The target is a DUF3775 domain-containing protein from Tateyamaria, or possibly one domain of it.

Target sequence: MELEIERAVVAQVVLMGRELERAEAELRGLIDRLDTDEQAELIAIMWVGRGAFEPDDWNEALHTAESEATTPCADYLLGTPHFTDHLEAGMEALGLPLGDDEDALLR

Starting antibody Fv, numbered sequentially along each chain: VH: QVQLQQSGAEVKKPGSSVKVSCKASGGTLSYYVISWVRQAPGQGLEWMGGINTFLGETNYAQKFQGRVTITADESTSTAYMELSSLRSEDTAVYYCAQGGPMAFYFEYWGKGTLVTVSS VL: SYVLTQPPSASGTPGQRVAISCSGSNSNKRDLLAHWYQQLPGAAPKLLIYSNNQRPSGVPDRFSGSNSGTSASLAISRLQSEDEADYYCAAWDRDSVTIVFGGGTKVTVL

Predicted complex (target, then binder):
Amino acid sequence: MELEIERAVVAQVVLMGRELERAEAELRGLIDRLDTDEQAELIAIMWVGRGAFEPDDWNEALHTAESEATTPCADYLLGTPHFTDHLEAGMEALGLPLGDDEDALLR
Amino acid sequence: QVQLQQSGAEVKKPGSSVKVSCKASGGTLSYYVISWVRQAPGQGLEWMGGINTFLGETNYAQKFQGRVTITADESTSTAYMELSSLRSEDTAVYYCAQGGPMAFYFEYWGKGTLVTVSS
Amino acid sequence: SYVLTQPPSASGTPGQRVAISCSGSNSNKRDLLAHWYQQLPGAAPKLLIYSNNQRPSGVPDRFSGSNSGTSASLAISRLQSEDEADYYCAAWDRDSVTIVFGGGTKVTVL
């Protein structure tokens, strides 16, 4: 499975999303600078993680995120309760767990 | 363009229930969020709750928790709002409103259903 | 719970600019992502501005929105008689997973 978005970037979104009181503006800037393909992948990963799509339905999840993008990606993600847990669960379900990437950022 | 067709006006007695329907037509999307917003005479808009058929989630304003049930029938593109234990202050126009699966706002509104509660 | 506060009324003469504030609860301190609805007399609400400053197709450019921290503002420039309506701000409250409306502002065109 290959993503356009870097795993390290997803890990950074997760870590910053757990510190929103301090990191919200920086996180929004990070997400806003991603291209539209990467933004759609973030949303689809979150949907897989929260159980809206099975991992095997990745292409449908991605297509839906691309076609239904009516709210800015940062606003949608940050407006979703538990979005960081969903992103972690989604990456794990896709066979791309974030443990090492998160550990690298915390050093 | 989505069009929202609501069921007709109702007159109800206190203590009874009302079920208002909202049929969506037009557009190509099978995923949607339907909310119910009411407006008492001379008053502002009040969100009651909504259903996200894409995520399979239903949320209610705390004020209505336990009295309101919102459901959807995807095969007919129809949402329902049932409000129980009616009282006179439930007299209002009840709107359904629709947003896209990722929207936190409502692009389309029904014309409203007047529900009058009187003894 | 999250509360949005609007002035109950605003007025102007044709051609003037009218601004309507929408203030989120002071205890919340979260950035406001506001949406605005216009309700003409006897009509259903209509989406006017979404995501603070975005205009749907068909909404005149004399309607604009902005935000600063926990507050948002709707501005009506070049006020016209058909702008006489009630205006509501709304926002998503991610903590309670609910939509919140402001109390509404009645705009009168003098």

Every structure and outcome described here is a computational prediction rather than a measurement.

## Candidate 1

Light R94 forms a salt bridge with target E24, hydrogen-bonds to the L78 backbone and lies against G79. What does light R94P do to the starting design, which serves as the first template?

It is predicted to destabilize the complex. Proline retains only the G79 contact. Light R30 takes over the bond to L78, while heavy Y31 loses one to target E60. The missing charge pair is a likely cause, and R94 stays.

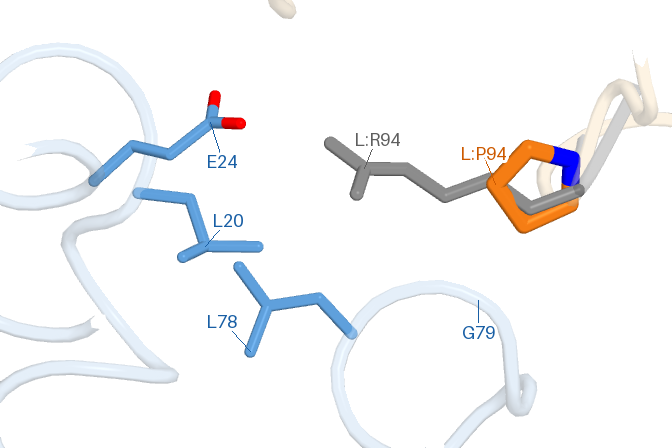
Light R94P beside target E24, L78 and G79, with the old side chain gray, the new one orange and target residues blue. Throughout, dashed lines are the polar contacts of just the one model drawn; only those that persist from model to model count as bonds in the text.

## Candidate 2

Heavy F54 rests on target W47, F53 and T64, heavy L55 meets R50, and light Y50 grazes T70. How do heavy F54N, heavy L55T and light Y50F fare together?

The modelled interface deteriorates sharply, and no reliable pose emerges. Small polar side chains probably cover the target's aromatic patch badly, though no single edit can be blamed.

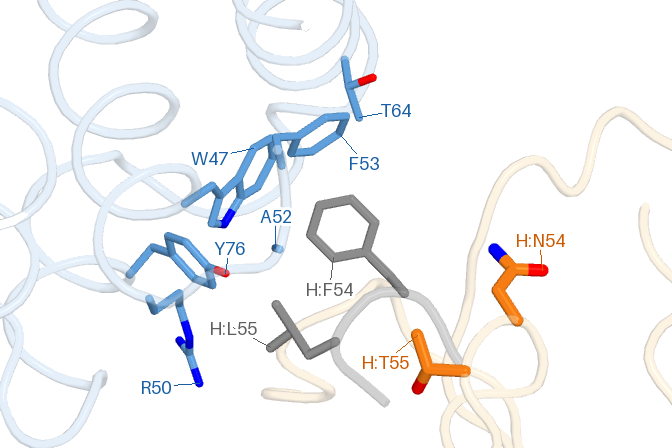
Heavy F54N and L55T overlaid on the template's pose, near target W47, R50 and F53.

## Candidate 3

Heavy F54 covers that aromatic patch, heavy F104 lies on target Y76 and G79, and light S51 brushes P72. What follows from heavy F54I, heavy F104P and light S51R?

This is a far poorer predicted binder, with no dependable placement on the target. Losing both rings may be responsible, although proline could also distort CDR-H3 and arginine could crowd the edge.

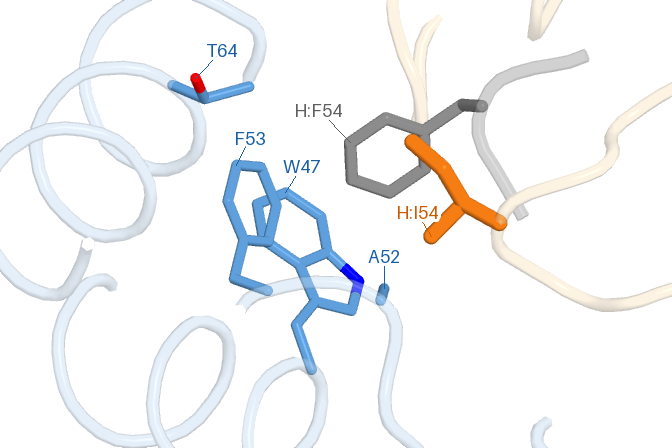
Heavy F54I with target W47, F53 and T64.

## Candidate 4

Heavy L55 touches target R50, heavy P101 touches E68, and light W92 both contacts and hydrogen-bonds to G79. What happens with heavy L55E, heavy P101R and light W92Q?

The edits are predicted to destabilize the complex severely, leaving its pose uncertain. The new charges look complementary to R50 and E68, but any pairing may fail to repay the loss of nonpolar surface.

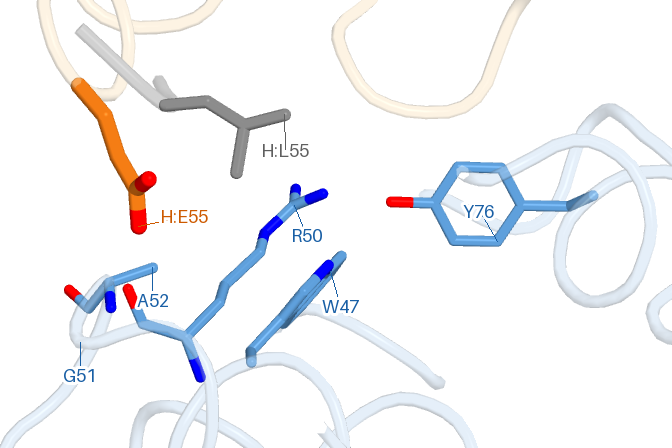
Heavy L55E near target W47 and R50.

## Candidate 5

Heavy M102 nestles among target I43, W47, E68, A69 and Y76, and its backbone bonds to T71. Heavy F54 and F104 cover W47 and Y76, respectively. What comes of heavy F54I, M102S and F104E?

A much poorer predicted binder results, without a trustworthy pose. Serine would probably leave the methionine's pocket empty, and glutamate would bring charge near target D75, but their effects cannot be separated.

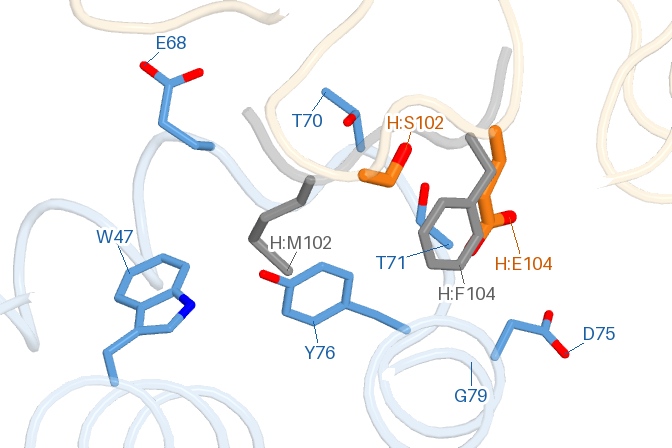
Heavy M102S and F104E overlaid on the template's pose, near target W47, D75 and Y76.

## Candidate 6

What does heavy F54I do alone, replacing the ring that meets target W47, F53 and T64?

The modelled interface deteriorates. Isoleucine reaches only T64, heavy L55 shifts from R50 to W47, and heavy Y31 loses its bond to E60. A flat ring seems to suit this patch better than a branched chain. This edit plausibly explains part of the larger losses in candidates 3 and 5.

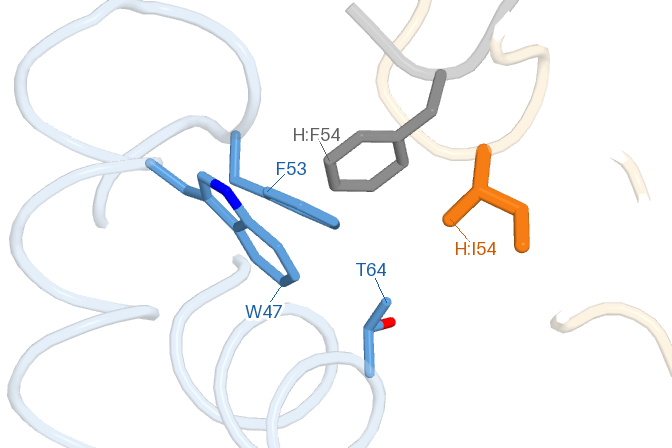
Heavy F54I beside target W47, F53 and T64.

## Candidate 7

Heavy T53, in CDR-H2, has no lasting contact with the target. What is the effect of heavy T53L?

It is predicted to stabilize the complex, and this candidate becomes the template. Leucine makes no lasting contact either, although light V97 now meets target P81. The contacts offer no clear explanation; an effect on loop shape is possible.

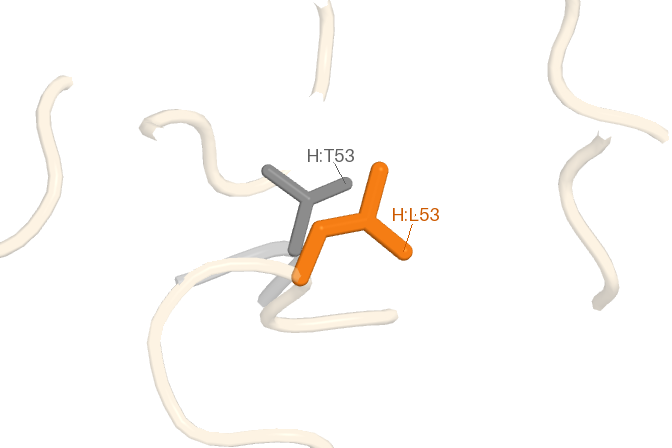
Heavy T53L, with no target residue close enough to draw.

## Candidate 8

Heavy L55 lies against target R50, heavy P101 against E68, and heavy Y105 just reaches T70. How does the template respond to heavy L55F, P101V and Y105F?

The modelled interface improves, and all three edits carry forward. F55 spans target W47, R50 and A52, V101 touches W47 as well as E68, and F105 settles on T70. Heavy F54 trades T64 for A52. Fuller nonpolar coverage around W47 probably helps, though the credit belongs to the set.

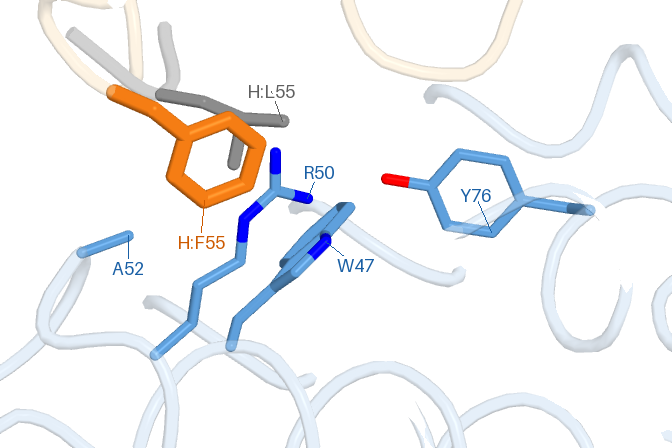
Heavy L55F with target W47, R50 and A52.

## Candidate 9

Heavy F54 now contacts target W47, A52 and F53, heavy F55 contacts W47, R50 and A52, and heavy A103 skims T70 and T71. What about heavy F54I, F55Y and A103F?

Predicted binding falls steeply, and no convincing pose is found. F54I was already unfavorable alone. The added hydroxyl at 55 or the bulk at 103 may compound it.

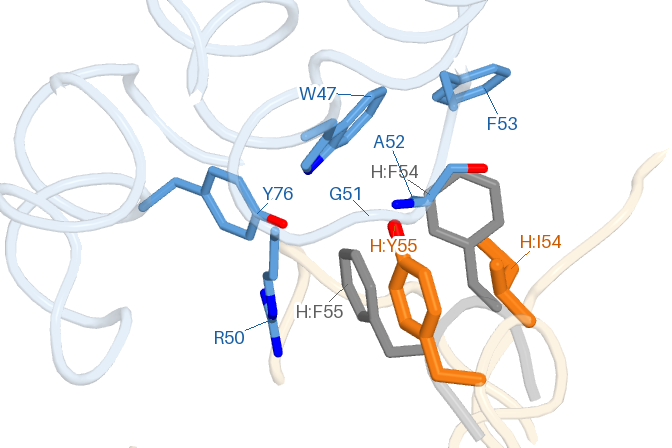
Heavy F54I and F55Y overlaid on the template's pose, near target W47, R50 and F53.

## Candidate 10

In the current template, heavy Y31 has no persistent target contact. What does heavy Y31R change?

Predicted binding is essentially unchanged, so the template stays. Arginine forms a salt bridge with target E60, but an exposed ion pair may gain little over contact with water.

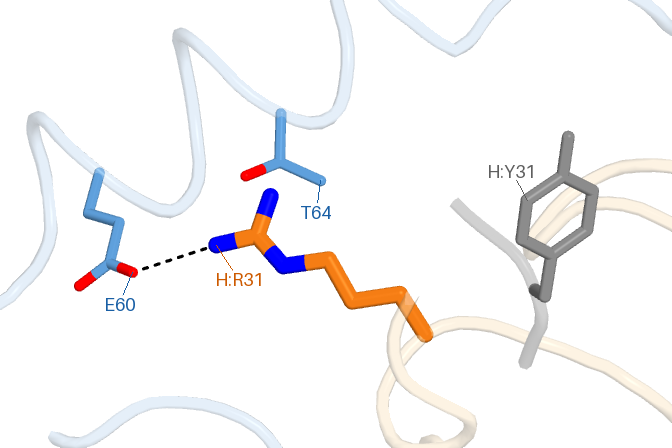
Heavy Y31R near target E60 and T64, with the template overlaid on the candidate's pose.

## Candidate 11

Heavy E57 pairs with target R50, light L33 sits on P72 and D75, and light Y50 grazes T70. Where do heavy E57G, light L33F and light Y50F lead?

They are predicted to destabilize the complex greatly. Glycine gives up the salt bridge, F33 contacts R28 and D75, and F50 still only grazes T70. Heavy F54 slips off W47 and A52, and light D31 approaches the like-charged target E24. New hydrogen bonds from light S51 and R94 apparently cannot compensate.

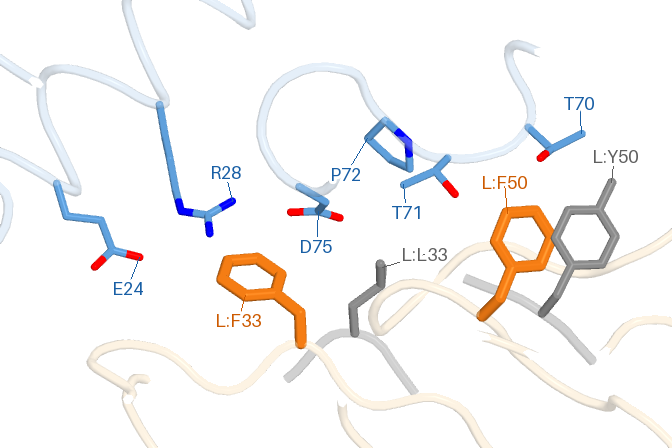
Light L33F and Y50F near target R28, T70, P72 and D75.

## Candidate 12

Light P56, in CDR-L2, makes no steady contact with the target. How does light P56A compare?

The modelled interface is neither better nor worse, and the edit is not kept. Alanine also stays clear of the target, which probably explains the indifference.

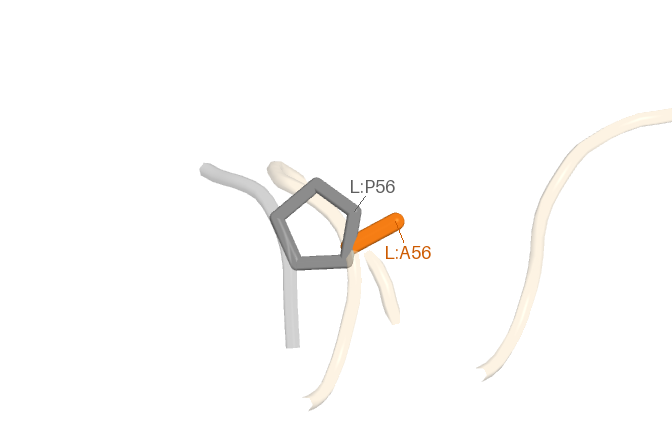
Light P56A, with no target residue within drawing range.

## Candidate 13

Heavy F54 covers target W47, A52 and F53, and heavy F104 covers T71, Y76 and G79. Light R94 pairs with E24 and touches G79, close to the like-charged R28. What do heavy F54Y, heavy F104L and light R94L produce?

They give a far poorer predicted binder. The antibody adopts a different pose, with Y54 on target L15, L104 on M16, and L94 on L30 and R33. Altering several anchors at once probably undermines the original fit.

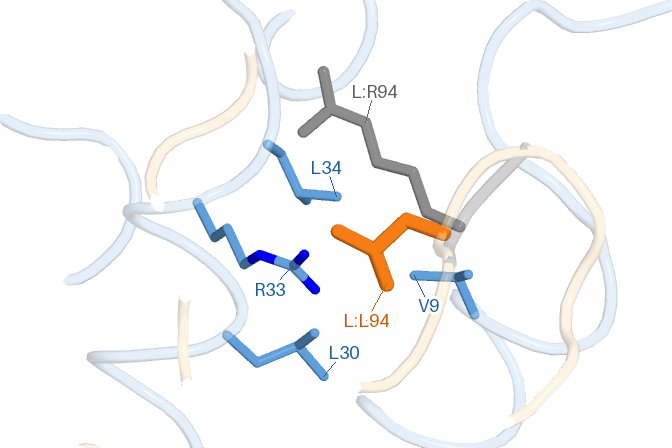
Light R94L near target L30 and R33, with the template overlaid on the candidate's pose.

## Candidate 14

Heavy M102 occupies the pocket lined by target I43, W47, E68, A69 and Y76, with a backbone bond to T71. What is the result of heavy M102F?

The modelled interface deteriorates markedly. Phenylalanine keeps those contacts and adds A65, but heavy F104 loses T71, heavy F105 loses T70, and light R94 exchanges its E24 salt bridge for contact with L78. The rigid ring probably displaces its neighbors where flexible methionine fits comfortably.

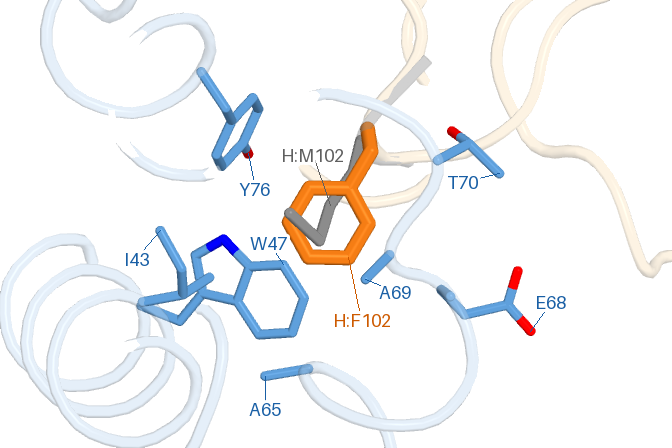
Heavy M102F among target I43, W47, A65, E68 and Y76.

## Candidate 15

Heavy Y31, light D31 and light T98 all lack steady target contacts. What happens with heavy Y31R, light D31P and light T98A?

The candidate is a better predicted binder, and all three edits are kept. Heavy R31 pairs with target E68 this time, light P31 rests against R28, and light A98 stays out of contact. Y31R alone made no real difference, so the light edits probably contribute, perhaps by removing a negative charge near E24 or by helping arginine reach its new partner.

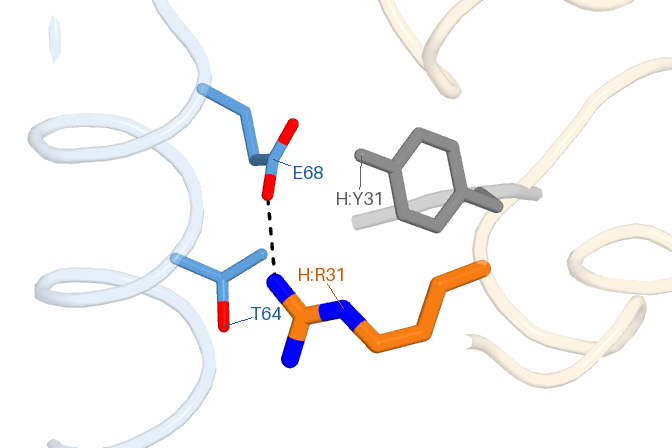
Heavy Y31R beside target T64 and E68.

## What the predictions favor

Candidate 15 is the best design overall and a far better predicted binder than the start, with a confidently modelled interface. It carries heavy Y31R, T53L, L55F, P101V and Y105F, plus light D31P and T98A.

Final sequence: VH: QVQLQQSGAEVKKPGSSVKVSCKASGGTLSRYVISWVRQAPGQGLEWMGGINLFFGETNYAQKFQGRVTITADESTSTAYMELSSLRSEDTAVYYCAQGGVMAFFFEYWGKGTLVTVSS VL: SYVLTQPPSASGTPGQRVAISCSGSNSNKRPLLAHWYQQLPGAAPKLLIYSNNQRPSGVPDRFSGSNSGTSASLAISRLQSEDEADYYCAAWDRDSVAIVFGGGTKVTVL

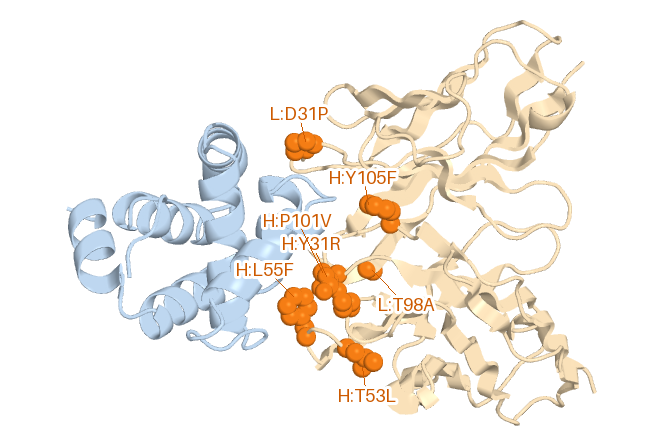
The final complex, with the target pale blue, the binder pale orange and side chains that differ from the start as orange spheres.

The predictions favor a nonpolar center: flexible methionine at heavy 102 in the pocket between target I43, W47 and Y76, and phenylalanine at heavy 54 on W47 and F53. The best design surrounds these with heavy F55 on W47 and R50, V101 on E68, F104 on Y76 and F105 on T70, along with light W92 on G79 and P31 on R28. These residues were only tested in combinations. Leucine is favored at heavy 53 despite making no direct contact.

At the rim, the favored design pairs light R94 with target E24, heavy E57 with R50, and heavy R31 with E68, although adding a salt bridge does not by itself ensure a predicted gain.

The clearest edits to avoid are phenylalanine at heavy 102, isoleucine at heavy 54 and proline at light 94. Combinations that replace the central nonpolar side chains with polar or charged ones are also strongly disfavored.